Scientist: The target is a DUF7264 domain-containing protein from Actinomycetes.

Target sequence: MAGLGWTPYYEDINLRDGQDWITRIPRDAREGPIPAGTTTEVEWANGTTWAGEIEDDAVVFRVESEQADFIPQGTEHTIWVRYPNGDTETFDDYPFYVGKARRNAFTVRN

Starting nanobody, numbered sequentially along the chain: QVQLQESGGGLVQPGGSLRLSCAASGSTKIFPVMGWYRQDPGKGRELVALINNKLRALYAGSVKGRFTISRDNAKNTVYLEMSSLKPEDTAVYYCNAQDDSEDDIVLEFWGQGTQVTVSS

Co-folded model of the target and the binder:
Amino acid sequence: MAGLGWTPYYEDINLRDGQDWITRIPRDAREGPIPAGTTTEVEWANGTTWAGEIEDDAVVFRVESEQADFIPQGTEHTIWVRYPNGDTETFDDYPFYVGKARRNAFTVRN
Amino acid sequence: QVQLQESGGGLVQPGGSLRLSCAASGSTKIFPVMGWYRQDPGKGRELVALINNKLRALYAGSVKGRFTISRDNAKNTVYLEMSSLKPEDTAVYYCNAQDDSEDDIVLEFWGQGTQVTVSS
């Protein structure tokens, strides 16, 4: 069946010049708790990455504006969640979100 | 049409220095992001350094403290000053410029690459 468990959510990341990007993305309660040892990051198409944290049942990012200012409007992202796999002693990588950077229309560009 | 032209590559001994330059032609725009990527044979391109239009720099961990990126917006040129070069820095170095667009598509431009070889 198309879309089984492997289909990411589609959402843009909204960025404003000079503003930190701080977000909390709760996991759907129907999926159960986030396993211990899970890691997360934003991967940008220009080769930069933003490390995140798992807090309770949520994916959390705190990105300073100086780091976010390297991401032009329209740059593609993937928010990865990497679950530990005890059977293989590796990680199962899932794209949680995909989308683009959107810089606010009311913010002076550059 | 935007064209990026790299220069400054070459052969150098370990511990040596090189300065790469990349001039953009065909546009007077100040790109939001410019930078350098590198590629070993048989591998994908990896980020080396970026510089934004506010002149802030971001470096890959492997080059931080040894490489310095800068840009001259009047000349539409980006530079990479490489010092304390190591054999693992051997690669083809590609200049990159990234433009934003109002239709939510990043326009990327690439140079042809310049070879840097660090060998004793």
């Amino acid at each position: 069946m198309a879309g089984l468990g492997w289909t990411p959510y589609y959402e843009d990341i909204n960025l404003r010049d000079g503003q930190d990007w701080i977000t909390r993305i709760p996991r759907d309660a129907r999926e159960g708790p986030i396993p211990a040892g899970t890691t997360t990051e934003v991967e940008w198409a220009n080769g930069t990455t933003w490390a995140g944290e798992i807090e309770d049942d949520a994916v959390v990012f705190r990105v300073e504006s100086e780091q976010a200012d390297f991401i032009p409007q329209g740059t593609e992202h993937t928010i990865w969640v990497r679950y530990p796999n005890g059977d293989t002693e590796t990680f199962d990588d899932y794209p949680f979100y995909v989308g683009k950077a959107r810089r606010n229309a009311f913010t002076v560009r550059n | 049409q935007v064209q990026l032209q790299e220069s400054g590559g070459g052969l150098v001994q370990p511990g040596g220095s090189l300065r790469l330059s990349c001039a953009a032609s065909g546009s007077t725009k100040i790109f939001p992001v410019m930078g350098w990527y590198r590629q070993d044979p048989g591998k994908g391109r990896e980020l080396v350094a970026l510089i934004n239009n506010k002149l802030r720099a971001l470096y890959a961990g492997s080059v931080k403290g040894r490489f310095t990126i800068s840009r001259d917006n009047a000349k539409n040129t980006v530079y990479l000053e490489m010092s304390s070069l190591k054999p693992e820095d051997t690669a083809v170095y590609y200049c990159n410029a990234q433009d934003d667009s109002e239709d939510d598509i990043v326009l990327e431009f690439w140079g042809q690459g310049t070879q840097v070889t660090v060998s004793s």

Colleague: Every structure and every change in binding here is a computed prediction rather than a measurement.

Scientist: The first round edits the binder with Leu58Pro in CDR2 and Ser101Glu in CDR3. Leu58 rests on target Thr48 and Phe70, while Ser101 grazes target Gln73. What happens?

Colleague: The variant ranks worse, so the starting design remains the parent. No reliable bound arrangement emerges. Proline may remove leucine's hydrophobic contact and distort the backbone, but its effect can't be separated from the glutamate's.

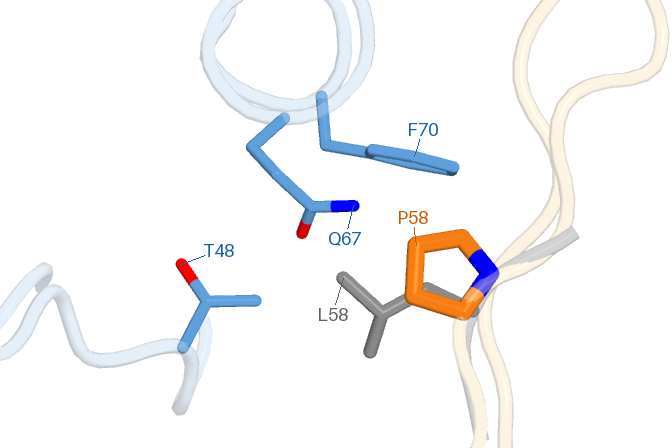
Leu58Pro is overlaid on the parent's pose near target Thr48 and Phe70, with the old side chain gray, the new one orange and target residues blue. Only one of the repeated predictions is pictured each time, with dashes for its possible hydrogen bonds; the description keeps to bonds found in a majority of the models.

Scientist: What about Pro32Ser, Ile51Glu, Leu58Gln and Asp104Glu? Pro32 in CDR1 has no lasting contact, Ile51 brushes target Phe70, and Leu58 lies against that ring. Asp104 in CDR3 hydrogen-bonds to target Gln73 and, through backbone, to target Lys100.

Colleague: Together they are predicted to diminish binding and are dropped. The placement is uncertain, though polar replacements near target Phe70 plausibly suit it less than hydrophobic ones.

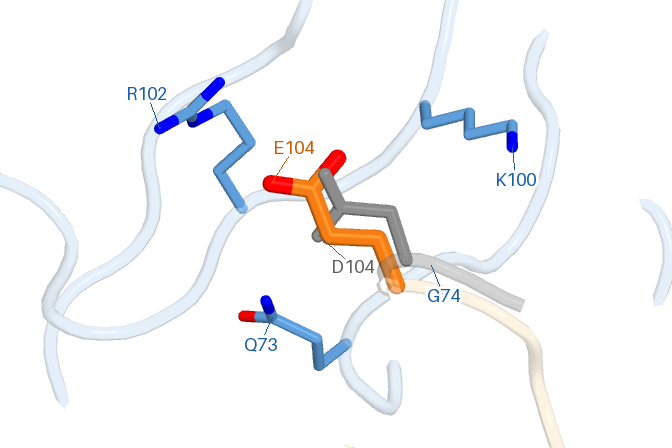
Asp104Glu is shown with target Gln73, Gly74, Lys100 and Arg102.

Scientist: In CDR2, Lys54 forms a salt bridge with target Asp69, and Arg56 leans on target Glu66. How do Lys54Asn and Arg56Tyr fare?

Colleague: They rank worse than the parent, with no dependable model of the complex. Both remove positive charge facing an acidic helical stretch of the target, which may be the cost.

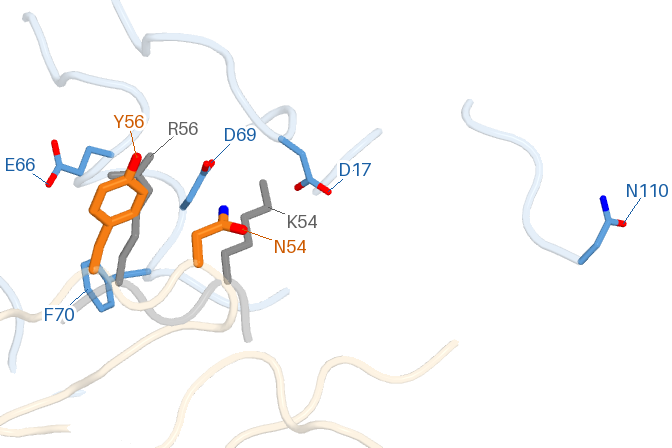
Lys54Asn and Arg56Tyr appear beside target Glu66, Asp69 and Phe70.

Scientist: In CDR3, Asp100 sits against target Gln73, and Ile105 skims target Gly74. What do Asp100Glu and Ile105Glu do?

Colleague: They are predicted to boost binding greatly, and this becomes the parent. Glu100 contacts target Pro72 and Gln73 and hydrogen-bonds to the latter's backbone. Glu105 forms a salt bridge with target Lys100. Longer reach and a new charge pair could both contribute, since neither edit is tested alone.

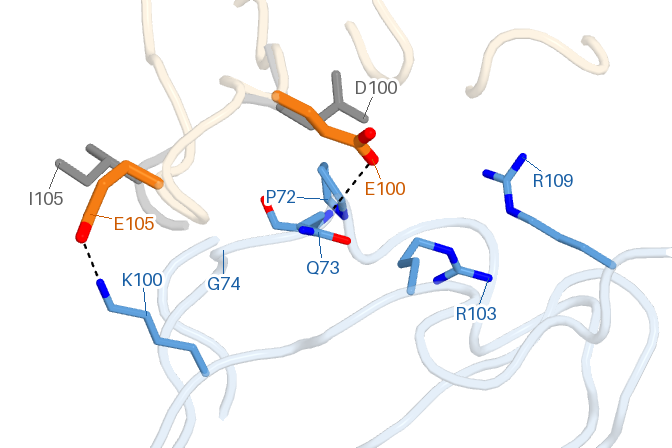
Asp100Glu and Ile105Glu are drawn with target Pro72, Gln73, Gly74 and Lys100.

Scientist: Next come Asn52Thr in CDR2 and Val106Leu in CDR3. Asn52 touches target Phe70, and Val106 covers target Gly74 and Thr75.

Colleague: The ranking is about level, so the parent stays. Thr52 meets target Asp69 and Phe70, and Leu106 meets target Pro72 and Gly74. Binder Gln98 gains contact with target Pro72 but loses its hydrogen bond to target Asn46, so gains and losses may cancel.

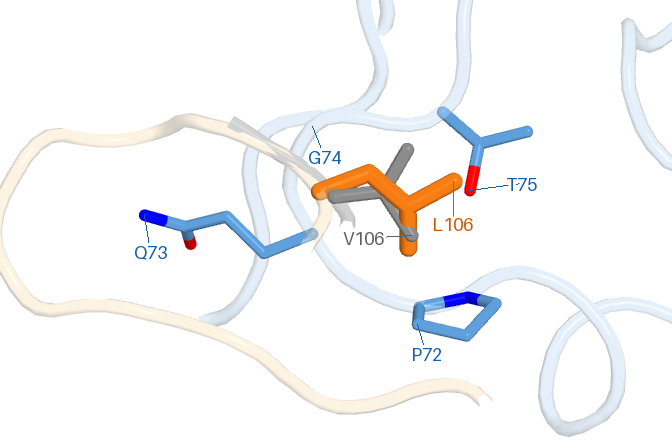
Val106Leu is shown along target Pro72, Gln73, Gly74 and Thr75.

Scientist: And Lys54Val with Arg56His, replacing the residues that engage target Asp69 and Glu66?

Colleague: That pair ranks far worse and is discarded. The binder can't be placed with confidence. Valine can't form a salt bridge and histidine is mostly neutral, so lost attraction to the acidic patch is again a reasonable guess.

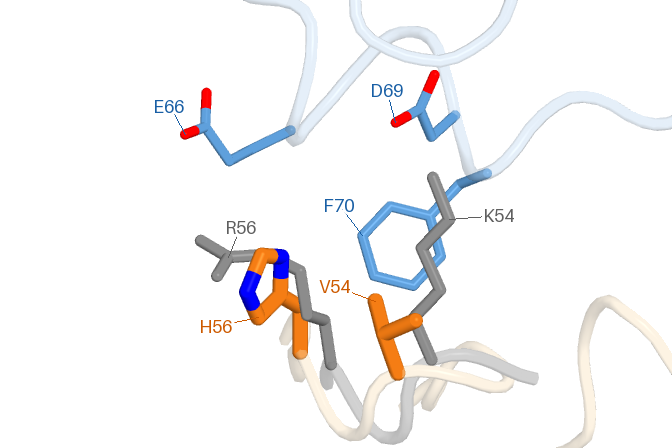
Lys54Val and Arg56His appear with target Glu66, Asp69 and Phe70.

Scientist: Lys54Arg keeps the charge facing target Asp69, while Leu58Thr shortens the side chain on target Thr48 and Phe70. How does that combination rank?

Colleague: Far worse than the parent, and without a trustworthy structure. Threonine may cover the aromatic ring poorly, or arginine may not fit where lysine does. Keeping the charge isn't enough in this pairing.

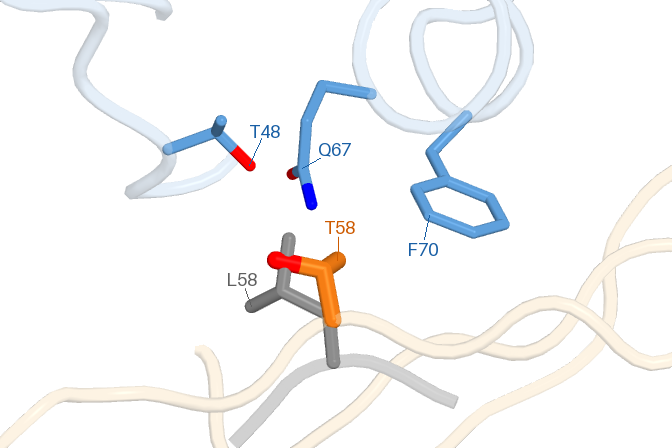
Leu58Thr is drawn beside target Thr48, Gln67 and Phe70.

Scientist: Now take Ala57Ser and Glu100Arg. Ala57 in CDR2 just reaches target Phe70. Glu100 lies on target Pro72 and Gln73, bonding to the Gln73 backbone.

Colleague: These are predicted to diminish binding sharply, so neither is kept. The new contacts are uncertain. Reversing the charge at binder position 100 could disrupt that bond and repel nearby target Arg103, although the serine may matter too.

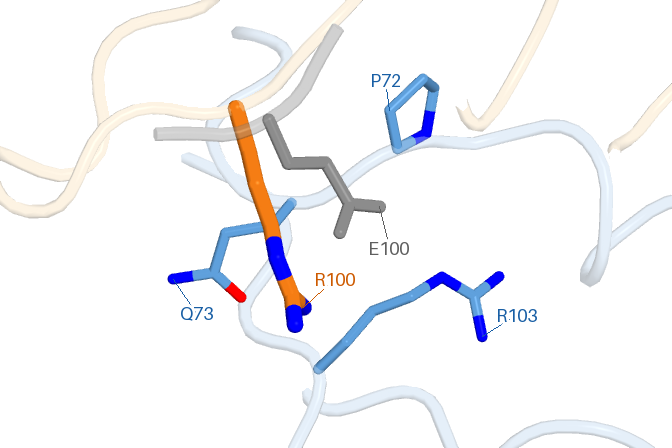
Glu100Arg is shown with target Pro72, Gln73 and Arg103.

Scientist: This round combines Leu50Val, Ala57Leu, Leu58Lys and Val106Arg. In CDR2, Leu50 and Leu58 press on target Phe70, which Ala57 only brushes. Leu58 also meets target Thr48, and Val106 lies over target Gly74 and Thr75.

Colleague: It ranks far worse, leaving the parent in place. With no credible complex to inspect, I can only infer that reshaping the cluster around target Phe70 and putting charges at hydrophobic contacts spoils the fit.

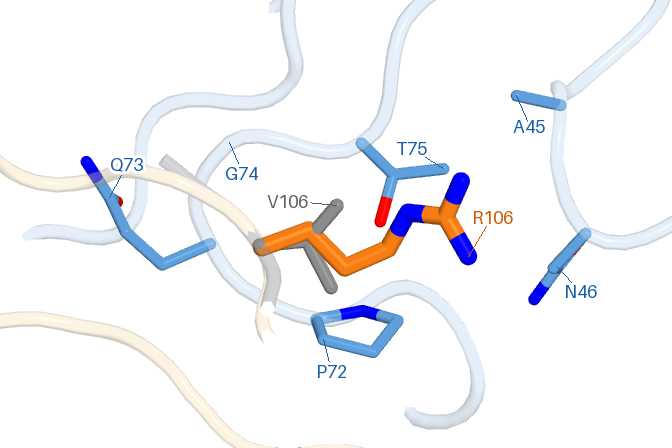
Val106Arg appears near target Asn46, Pro72, Gly74 and Thr75.

Scientist: What of Pro32Lys and Arg56Asn? Pro32 has no stable partner, and Arg56 rests against target Glu66.

Colleague: This design ranks better and takes over as parent. Lys32 lies against target Pro72 and Arg103, despite sharing the arginine's charge, while Asn56 grazes target Phe70. Binder Glu100 gains a salt bridge with target Arg103, and binder Val106 trades target Thr75 for Pro72. The added contacts may outweigh the repulsion. Arg56 is dispensable here, which hints that losing Lys54 mattered more when those two changed together.

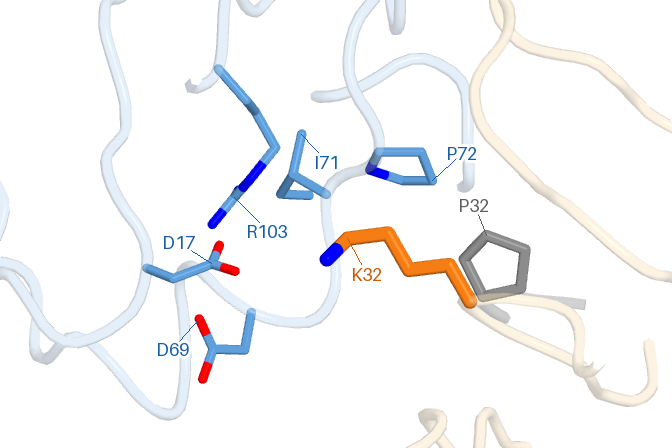
Pro32Lys is drawn with target Asp17, Asp69, Pro72 and Arg103.

Scientist: CDR3 now gets Glu100Asp, Ser101Gly, Asp104Arg and Val106Leu. In this parent, Glu100 engages target Pro72, Gln73 and Arg103, and Ser101 skims target Phe106 and Val108. Asp104 sits near the like-charged target Asp12, and Val106 touches target Pro72.

Colleague: The set is predicted to boost binding, and all of it carries forward. Asp100 keeps the backbone bond to target Gln73 but lacks the salt bridge, and Gly101 brushes that same glutamine. Leu106 spans target Pro72 and Gly74, while framework Leu47 loses contact with target Thr48. Arg104 sits near target Arg102, exchanging one repulsion for another. The contacts don't clearly explain the gain, especially as Val106Leu was earlier part of a neutral pair.

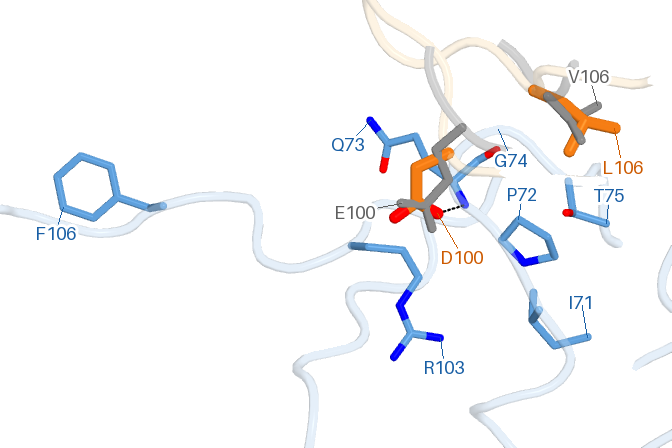
Glu100Asp and Val106Leu are shown with target Pro72, Gln73, Gly74 and Arg103.

Scientist: How about Val33Lys and Arg104Trp? Val33 in CDR1 nestles against target Phe70 and Pro72, and Arg104 neighbors target Arg102.

Colleague: The pair ranks far worse and is set aside. The binder docks differently, with Lys33 forming a salt bridge to target Asp20 and a hydrogen bond to target Ser65. Trp104 lies on target Ile22, Arg24, Glu55, Val60 and Arg62. The original hydrophobic patch may reject a buried charge, or tryptophan may favor another surface. New contacts alone don't make a better design.

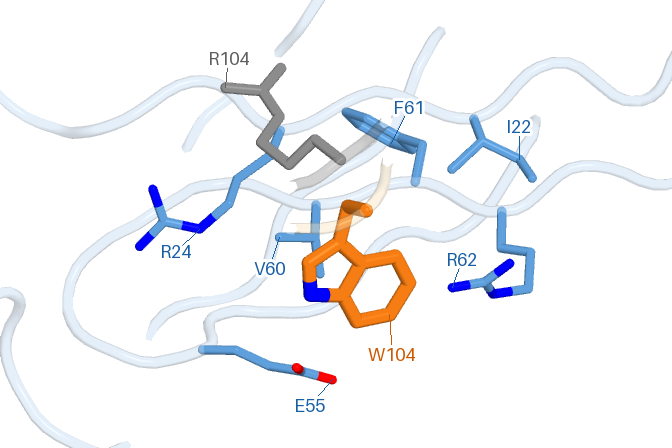
Arg104Trp appears among target Ile22, Arg24, Glu55, Val60 and Arg62, with the parent overlaid on the variant's pose.

Scientist: Then come Lys32Ser and Asp100Glu. Lys32 contacts target Pro72 and Arg103, and Asp100 bonds to the backbone of target Gln73.

Colleague: Predicted binding is essentially unchanged, and so the parent stands. Ser32 hardly reaches target Pro72, and Glu100 touches target Gln73 without the backbone bond. Binder Arg104 now hydrogen-bonds to that glutamine, and binder Leu47 regains target Thr48, which may compensate.

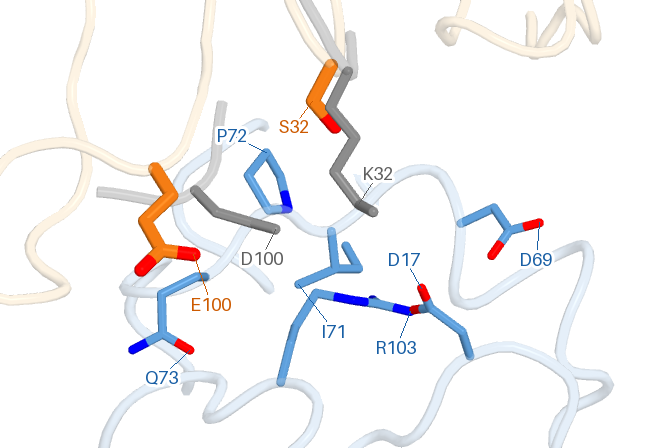
Lys32Ser and Asp100Glu are drawn near target Pro72, Gln73 and Arg103.

Scientist: Suppose Lys32Tyr replaces that lysine on target Pro72 and Arg103, and Asn52Met replaces the asparagine on target Phe70?

Colleague: That ranks worse and isn't retained. Tyr32 touches target Pro72 and hydrogen-bonds to the backbone of target Asp69, while Met52 meets target Asp69 and Phe70. However, binder Val33 comes off target Phe70 and Pro72, and binder Gln98 loses its bond to target Asn46. The bulkier residues may crowd their neighbors out of position.

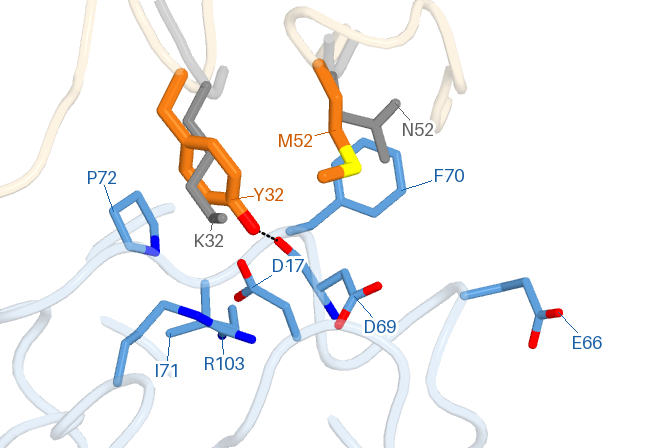
Lys32Tyr and Asn52Met are shown with target Asp69, Phe70 and Pro72.

Scientist: Another round joins Lys32Tyr with Lys54Tyr, Leu58Tyr and Asp99Leu. Lys32 lies on target Pro72 and Arg103, Lys54 pairs with target Asp69, and Leu58 covers target Thr48 and Phe70. Asp99 in CDR3 grazes target Pro72 and Gln73.

Colleague: These edits are predicted to diminish binding greatly, so the parent holds. Tyr32 hydrogen-bonds to target Asp17, Arg103 and the Asp69 backbone, and Tyr54 also bonds to target Asp17. Tyr58 keeps leucine's partners, while Leu99 finds no steady one. The salt bridge to target Asp69 disappears, as does binder Gln98's bond to target Asn46, and the new bonds may not repay those losses.

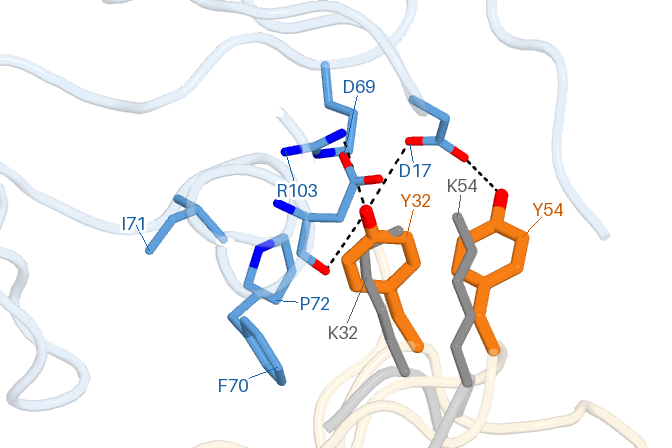
Lys32Tyr and Lys54Tyr appear beside target Asp17, Asp69, Pro72 and Arg103.

Scientist: What follows from Gly101Gln and Leu106Gln? Gly101 lightly touches target Gln73, and Leu106 rests on target Pro72 and Gly74.

Colleague: The variant ranks far worse than the parent. Gln101 still only skims target Gln73, and Gln106 gives up the leucine's packing for a hydrogen bond to target Thr75. Binder Lys32 gains a salt bridge with target Asp17, but the loss of hydrophobic contact, or of glycine's flexibility, probably counts for more.

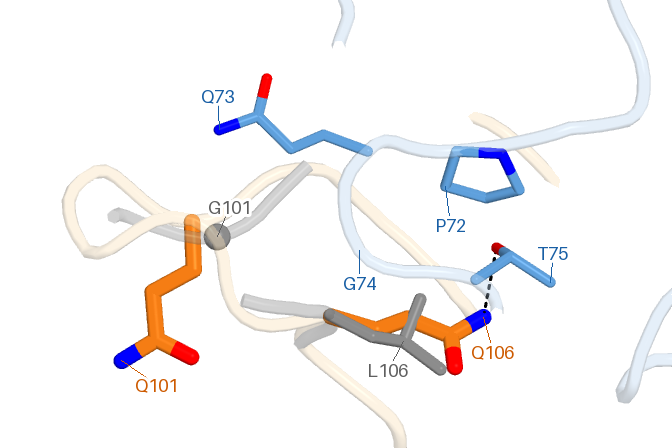
Gly101Gln and Leu106Gln are drawn along target Pro72, Gln73, Gly74 and Thr75.

Scientist: And Asn52Tyr with Arg104Ile? Asn52 sits on target Phe70, and Arg104 is close to target Arg102.

Colleague: They rank far worse and are left behind. Tyr52 contacts target Asp69 and Phe70, and Ile104 leans on target Arg102 with no charge conflict. Yet binder Lys54 loses its salt bridge, Val33 loses target Phe70, and Lys32 loses target Arg103. As with methionine, extra bulk at binder position 52 may displace useful contacts.

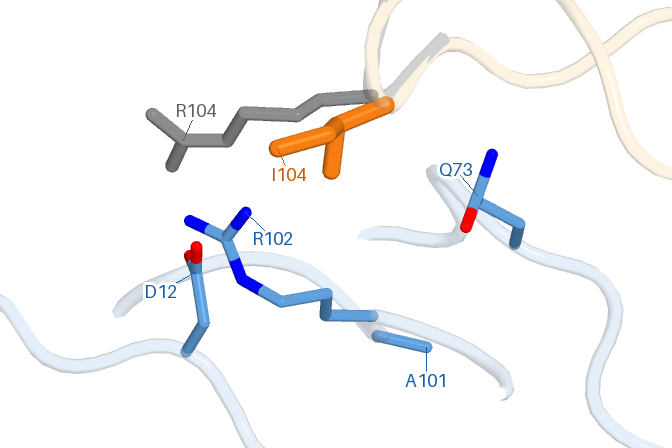
Arg104Ile is shown with target Asp12, Gln73, Ala101 and Arg102.

Scientist: Which design comes out best overall?

Colleague: The current parent, which ranks far better than the start and has a confidently predicted interface. It carries Pro32Lys, Arg56Asn, Ser101Gly, Asp104Arg, Ile105Glu and Val106Leu, with position 100 back at aspartate.

Its sequence is: QVQLQESGGGLVQPGGSLRLSCAASGSTKIFKVMGWYRQDPGKGRELVALINNKLNALYAGSVKGRFTISRDNAKNTVYLEMSSLKPEDTAVYYCNAQDDGEDRELLEFWGQGTQVTVSS

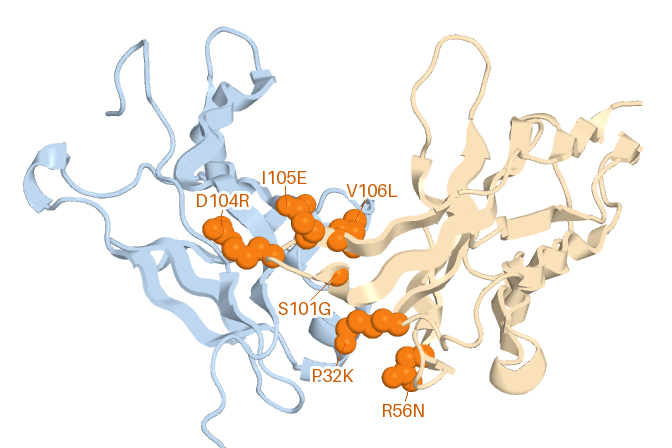
The whole final complex shows the target in pale blue and the binder in pale orange, with side chains that differ from the start as orange spheres.

Scientist: So what does this target want from a binder?

Colleague: The predictions favor close, largely hydrophobic cover for target Phe70 and Pro72. Binder Val33, Leu50, Leu58 and a compact residue at 52 surround the phenylalanine, while valine or leucine at 106 lies by the proline.

Around that core, they favor binder Lys54 opposite target Asp69, binder Glu105 opposite target Lys100, and either acidic residue at binder position 100 beside target Gln73. Binder Gln98 and framework Tyr37 hydrogen-bond to target Asn46, though neither is edited. Lysine at binder position 32 fits, but serine is tolerated alongside Glu100.

They disfavor designs with charged or polar replacements at binder positions 33, 58 and 106, bulk at 52, arginine at 100, or no Lys54. Because the edits always come in groups, each of these preferences remains an inference.